# Mutations in a nanobody directed at an HxlR family regulator

The target is an HxlR family transcriptional regulator from Hyphomicrobiales, possibly one domain of it: MTIPTRPDGKTPLLSSTPAFENDGDGSCPIREVLDRVGDTWSILVIFNLQEGSMRFNALRRTIEGISQRMLTVTLRSLERDGLVSRHVRPTSPPEVEYSLTELGHSLALPIDVLGQWAVRNRDLLRDARSRFDGSIE

The starting nanobody, numbered sequentially like the target: QLQLVESGGGLVQPGGSLRLSCEASGFDISNYVMYWYRQAPGKQRELVAFITDRGSGAYADSVKGRFTISRDNAKNTVYLQMNSLRPEDTAIYYCAKREIRGFVIIYYWGKGTPVTVSS

In silico complex, binder last:
Amino acid sequence: MTIPTRPDGKTPLLSSTPAFENDGDGSCPIREVLDRVGDTWSILVIFNLQEGSMRFNALRRTIEGISQRMLTVTLRSLERDGLVSRHVRPTSPPEVEYSLTELGHSLALPIDVLGQWAVRNRDLLRDARSRFDGSIE
Amino acid sequence: QLQLVESGGGLVQPGGSLRLSCEASGFDISNYVMYWYRQAPGKQRELVAFITDRGSGAYADSVKGRFTISRDNAKNTVYLQMNSLRPEDTAIYYCAKREIRGFVIIYYWGKGTPVTVSS
Repeated sequence: MTIPTRPDGKTPLLSSTPAFENDGDGSCPIREVLDRVGDTWSILVIFNLQEGSMRFNALRRTIEGISQRMLTVTLRSLERDGLVSRHVRPTSPPEVEYSLTELGHSLALPIDVLGQWAVRNRDLLRDARSRFDGSIE
Repeated sequence: QLQLVESGGGLVQPGGSLRLSCEASGFDISNYVMYWYRQAPGKQRELVAFITDRGSGAYADSVKGRFTISRDNAKNTVYLQMNSLRPEDTAIYYCAKREIRGFVIIYYWGKGTPVTVSS
């Protein structure tokens, strides 16, 4: 009994062998993730919290161009999705800090890879856009 | 002046153990996520493990279950306990701190400590 594999020899070609689907909600896990990270502010909050816990105003100052309202909405959404935790330090006065959860850190890894790709290829992307825009005359 | 100094590397037989240390100066690690990376000859530097400012550790799949990251904020030091070492763990190990500015990650690296696993 032999199962064919991909050319790399590690993944069975019969991955289309019936795997049980999600049973009922009809949702696509990839789409759900993209809905969370398809917005610039969510990505930037996750990106900046990789450094460590931060207070609201520190995040606002670090994330150029974000409004107080947009940061509030973004943090609430990320907290709801289990990617960010809000903590009250027992200091005097009490301090509120935000940090990535374990799930948030695991998501930050692929985001970091995407960000590094964007930095490396910024000029190529800009040049391609310029050539396209110049050819539409 | 921000510095990270790694120590504890060396030559060890397969199956052996080493404990790496990273002593920081010029900043207080207690508020930062701290990282261990490694770079084998001819390869890109890769993430091995990190420890959050709240003390939770995370690991690359290749070292999970064998390596343990920890921190001692009072000594401003991060540790990497490496057990069940394999020849593929041979690399220069770097401690790192990351600073995020927008979409740019600025790394502060130590000088590295070489680890060789060979019979």

All structures and outcomes described here are computed predictions, plausible but untested by experiment.

Design 1. Val33 to Thr, in the nanobody's CDR1, is predicted to be beneficial. Valine lies against target Gln50 and Glu51 and shares a main-chain hydrogen bond with Glu51. Threonine keeps both interactions with Glu51 and adds a hydrogen bond to the Gln50 backbone, while binder Tyr35 loses its own bond to that backbone. A hydroxyl on a side chain of similar shape seems to suit this polar helix end. The design becomes the baseline.

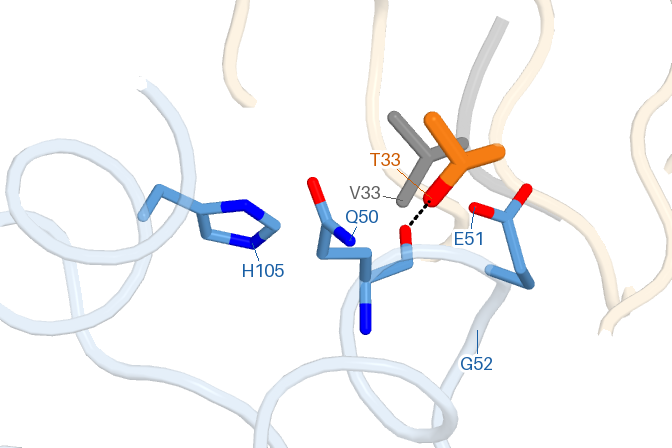
Val33 to Thr, with the old side chain in gray, the new one in orange, and target Gln50, Glu51, Gly52 and His105 in blue. Here and below, any dashes link polar atoms that lie close in one sampled model; some don't hold up in repeat predictions, and the text doesn't count them.

Design 2. Thr33 to Ser is far inferior to the baseline by the score. The nanobody can no longer be placed reliably, so the fate of its contacts with target Gln50 and Glu51 is unknown. Serine keeps the hydroxyl but lacks the methyl group, which may help orient the side chain in this sequence context, although that is only a conjecture. Thr33 stays.

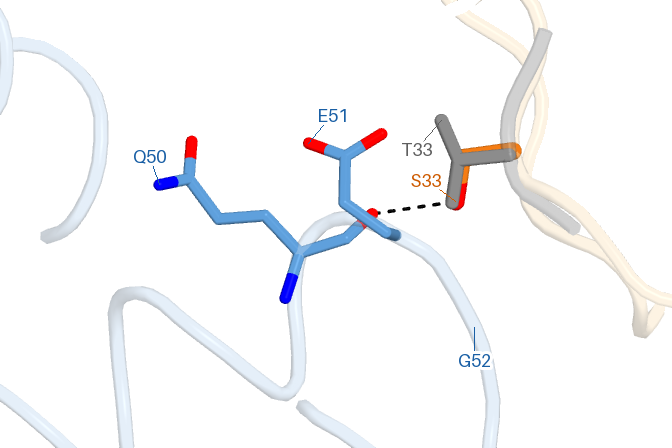
Thr33 to Ser, beside target Gln50, Glu51 and Gly52.

Design 3. Arg54 to Asn, in CDR2, is predicted to destabilize the complex severely. Arginine rests against target His87, on a strand, whereas the mutant has no dependable binding geometry. Asparagine is shorter and uncharged, and either difference could matter. The baseline stands.

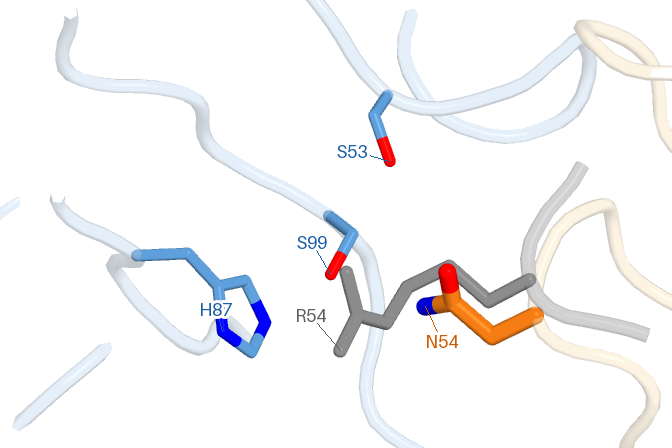
Arg54 to Asn, with target Ser53, His87 and Ser99.

Design 4. Arg98 to Lys, in CDR3, is inferior by the score. Arginine touches target Glu51 and forms salt bridges with both Glu51 and Asp112. Lysine keeps the bridge to Asp112 and bonds to target Gln50, but gives up Glu51. The nanobody also shifts: its Tyr35 trades Glu51 for the Gln50 backbone, Thr33 transfers its packing from Glu51 to target His105, and Tyr32 settles against Glu51. The broad guanidinium group probably spans the carboxylates better than an amino group can. Arg98 is retained.

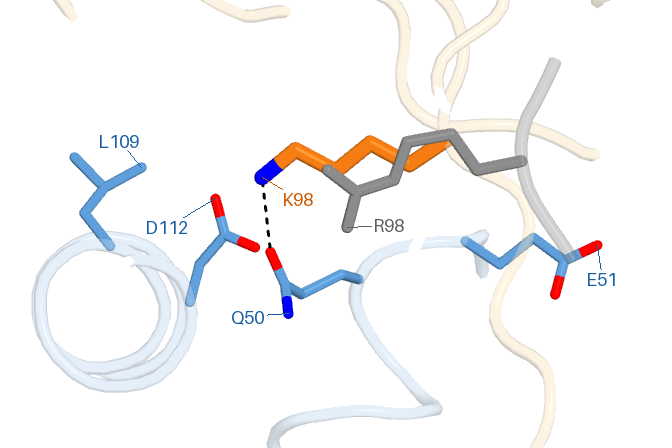
Arg98 to Lys, among target Gln50, Glu51, Leu109 and Asp112.

Design 5. Asp53 to Lys, in CDR2, is predicted to be highly damaging. Aspartate fits against the target loop at Gly52 and Ser53, hydrogen bonding to the serine's side chain and backbone. With lysine, no credible complex emerges. A long cation that cannot accept hydrogen bonds may be a poor match for this loop, and the mutation is dropped.

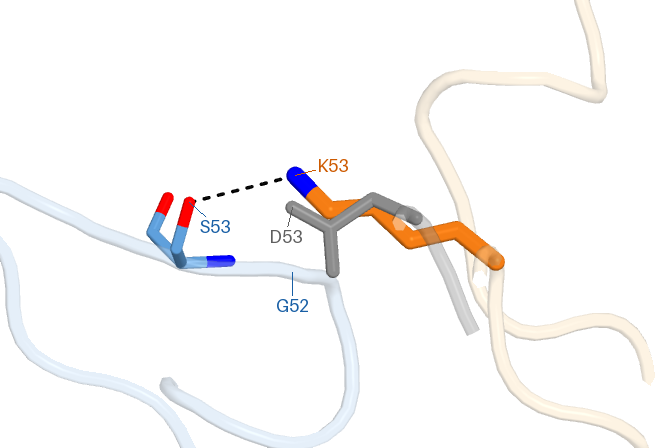
Asp53 to Lys, next to target Gly52 and Ser53.

Design 6. Asp53 to Glu together with Arg54 to Asp is predicted to be strongly deleterious. The original residues meet the target's Gly52–Ser53 loop and His87, respectively, but the new pair leaves the docking uncertain. One mutation lengthens an acid, while the other shortens a side chain and reverses its charge. Their effects cannot be separated, and neither is kept.

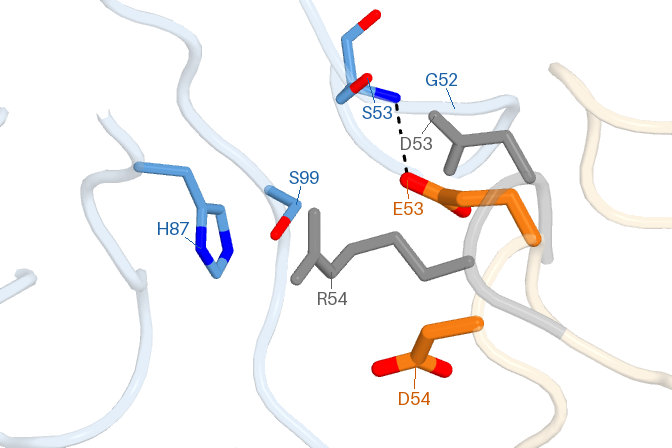
Asp53 to Glu and Arg54 to Asp, with target Gly52, Ser53, His87 and Ser99.

Design 7. Arg54 to Gln is, by the score, far inferior to the baseline. Arginine's contact with target His87 gives way to an arrangement too uncertain to interpret. Glutamine reaches farther than asparagine yet also fares badly, which suggests a need for arginine's full length, its charge or its flat guanidinium group. Arg54 remains.

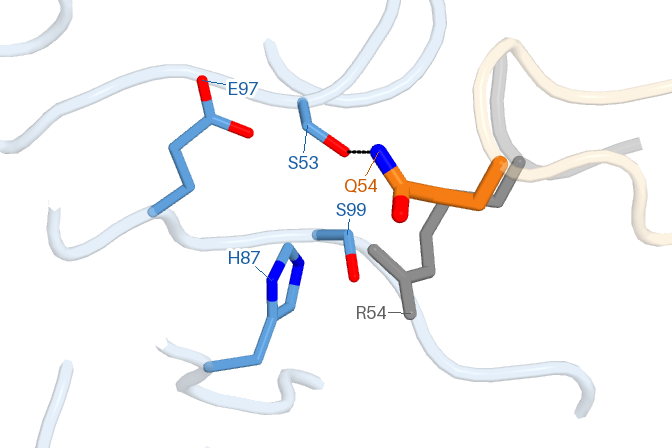
Arg54 to Gln, near target Ser53, His87, Glu97 and Ser99.

Design 8. Tyr32 to Arg, in CDR1, is predicted to be advantageous. Both residues merely graze target Glu51, so direct contacts do not explain the gain. Longer-range attraction between arginine and the glutamate is one possibility. The baseline now carries Arg32 and Thr33.

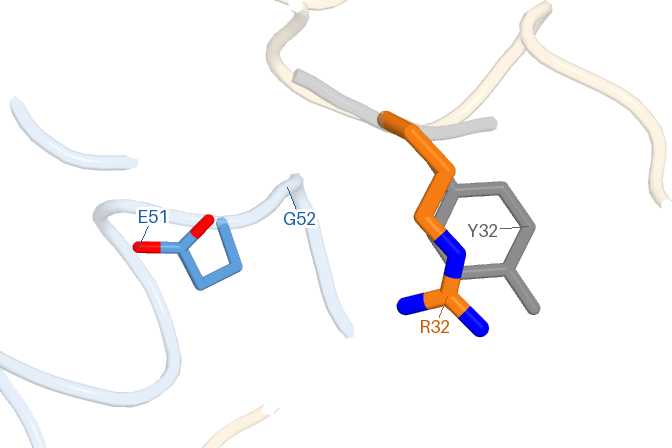
Tyr32 to Arg, beside target Glu51 and Gly52.

Design 9. Arg98 to Leu is predicted to destabilize the complex greatly. Leucine cannot reproduce the salt bridges to target Glu51 and Asp112, and the nanobody finds no convincing position. Taken with the milder loss for lysine, this implies that positive charge matters here and that arginine presents it best. The mutation is discarded.

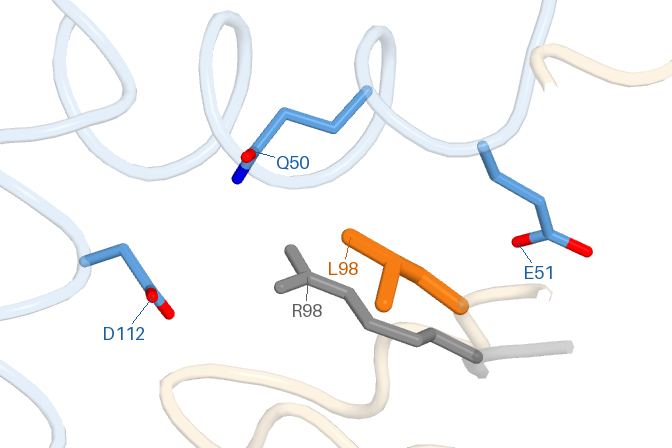
Arg98 to Leu, with target Gln50, Glu51 and Asp112.

Design 10. Tyr35 to Thr, in CDR1, is predicted to be severely damaging. In the baseline, tyrosine hydrogen bonds to target Gln50 and Glu51 and leans on the latter. The mutant yields no trustworthy interface. Threonine also has a hydroxyl, but probably holds it too close to the backbone to reach these partners. Tyr35 is kept.

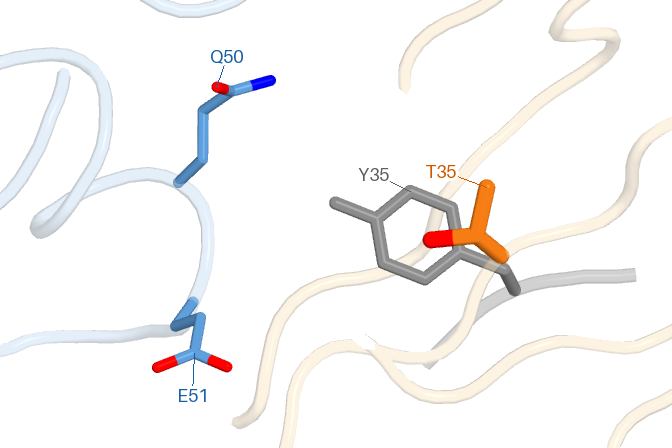
Tyr35 to Thr, with target Gln50 and Glu51.

Design 11. Thr33 to Ser, now made alongside Arg32, is predicted to be neutral. Serine reproduces threonine's hydrogen bonds to the backbones of target Gln50 and Glu51, as well as its packing against Glu51. The methyl group is therefore dispensable here, despite the large loss in design 2. Arg32 may make the interface more forgiving, though the contacts do not show how. With no clear gain, the baseline keeps Thr33.

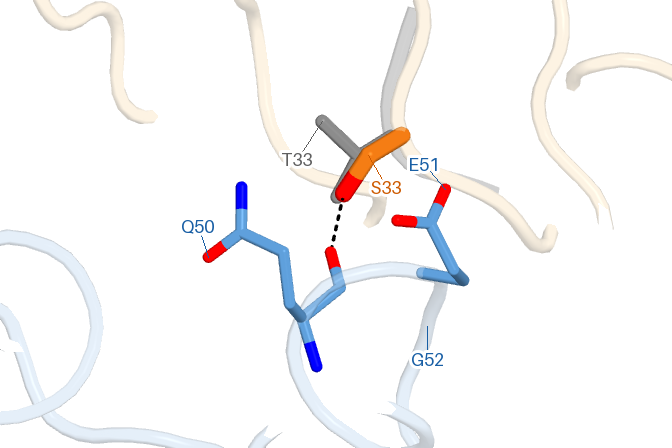
Thr33 to Ser, shown with target Gln50, Glu51 and Gly52.

Design 12. Asp53 to Tyr combined with Ala58 to Phe, both in CDR2, is predicted to stabilize the complex. Tyrosine gives up aspartate's hydrogen bonds to target Ser53 and bonds instead to the backbones of target Leu49 and Leu100. It still covers the Gly52–Ser53 loop and extends to target Glu51, Ser99 and His105. Where alanine has no lasting contact, phenylalanine lies along the target helix bearing Glu102, His105 and Ser106. Elsewhere in the binder, Asn31 takes over the bonds to Ser53, Arg54 gains one to Ser99, and Phe103 leaves target Ile43. The aromatic rings plausibly help by burying more surface, but neither can be credited alone. Both enter the baseline.

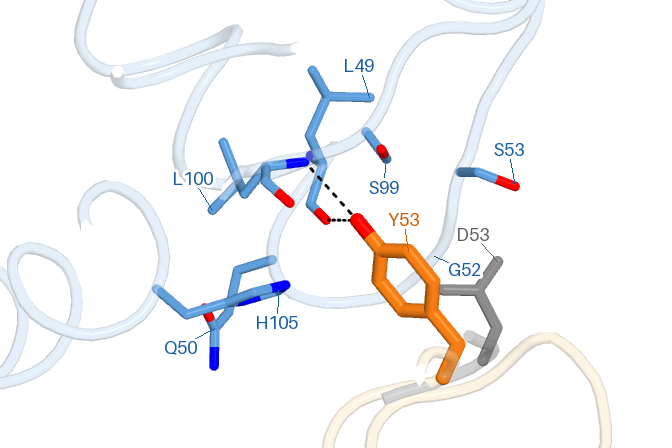
Asp53 to Tyr, among target Leu49, Gln50, Gly52, Ser53, Ser99, Leu100 and His105.

Design 13. Gly102 to Gln, in CDR3, is predicted to be tolerated, with no clear advantage. Glycine only brushes target Leu44. Glutamine lies against Leu44 and target Glu64 and bonds to the Glu64 backbone, while binder Phe103 regains target Ile43. The cost of ordering and desolvating a flexible polar side chain may cancel these additions. Gly102 stays.

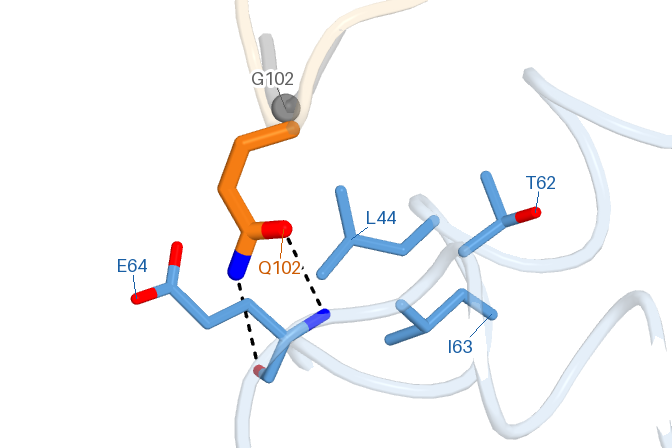
Gly102 to Gln, near target Leu44, Thr62, Ile63 and Glu64.

Design 14. Tyr35 to Phe with Arg98 to Lys is far inferior by the score. The original residues together engage target Gln50, Glu51 and Asp112, whereas the double mutant has no well-defined binding mode. Phenylalanine lacks the hydrogen-bonding hydroxyl, and lysine alone loses the Glu51 bridge in design 4, so the pair may doubly weaken the hold on Glu51. The share due to Phe35 is unknown, and neither mutation is adopted.

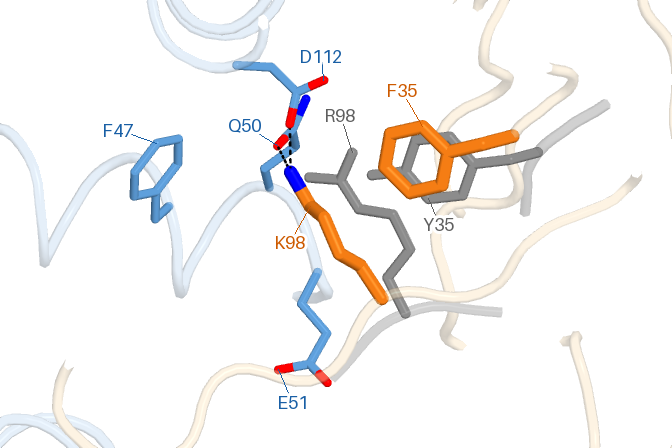
Tyr35 to Phe and Arg98 to Lys, with target Phe47, Gln50, Glu51 and Asp112.

Design 15. Ile106 to Val, in CDR3, is predicted to be neutral. Neither residue makes sustained contact with the target, which is consistent with a small trim having little effect. The baseline is unchanged.

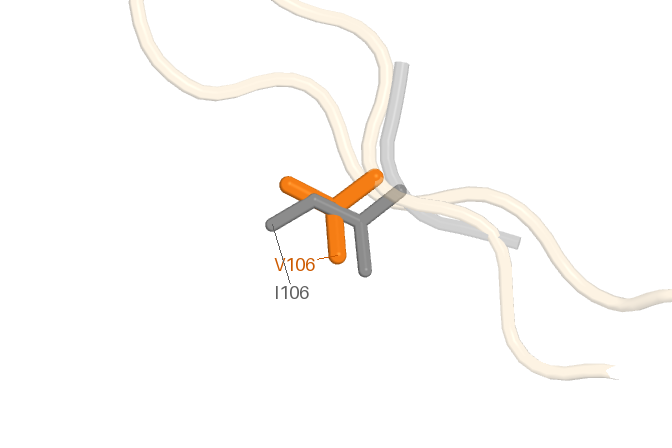
Ile106 to Val, with no target residue near enough to be drawn.

The best overall is design 12, which carries Tyr32 to Arg, Val33 to Thr, Asp53 to Tyr and Ala58 to Phe. It is far superior to the starting nanobody by the score, and its interface is predicted with moderate confidence.

Its sequence: QLQLVESGGGLVQPGGSLRLSCEASGFDISNRTMYWYRQAPGKQRELVAFITYRGSGFYADSVKGRFTISRDNAKNTVYLQMNSLRPEDTAIYYCAKREIRGFVIIYYWGKGTPVTVSS

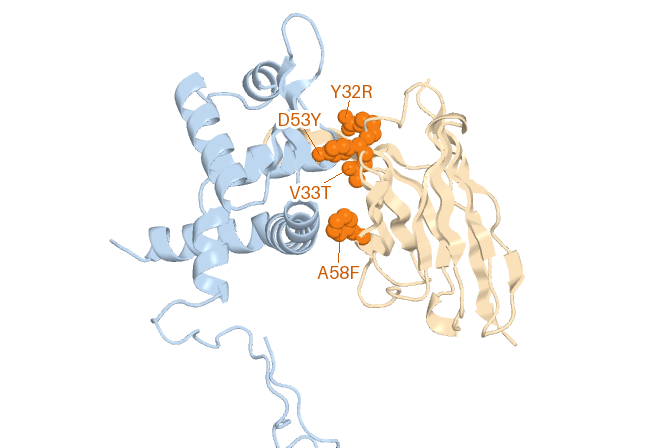
The whole final complex, with the target in pale blue, the binder in pale orange and the side chains that differ from the start as orange spheres.

The predictions favor a binder that surrounds target Gln50 and Glu51 with polar partners. These are a small hydroxyl-bearing residue at position 33, where threonine is more dependable than serine, a far-reaching tyrosine at 35, and an arginine at 98 that links Glu51 to target Asp112. Arginine is also preferred over tyrosine at 32.

In CDR2, they favor Tyr53 and Phe58 as a pair, covering the target's Gly52–Ser53 loop and the helix around His105. They also favor Arg54, which in the final model bonds to target Ser85, Ser99 and the Leu100 backbone. In CDR3, Ile100 and Phe103 supply nonpolar contact around target Phe47 and Leu44, respectively, although neither is tested by mutation.

The changes to avoid, by these predictions, are shorter neutral side chains at 54, lysine at 53, the acidic pair Glu53 and Asp54, a short residue at 35, and lysine or leucine at 98. Extra contact alone, as with glutamine at 102, need not improve predicted binding.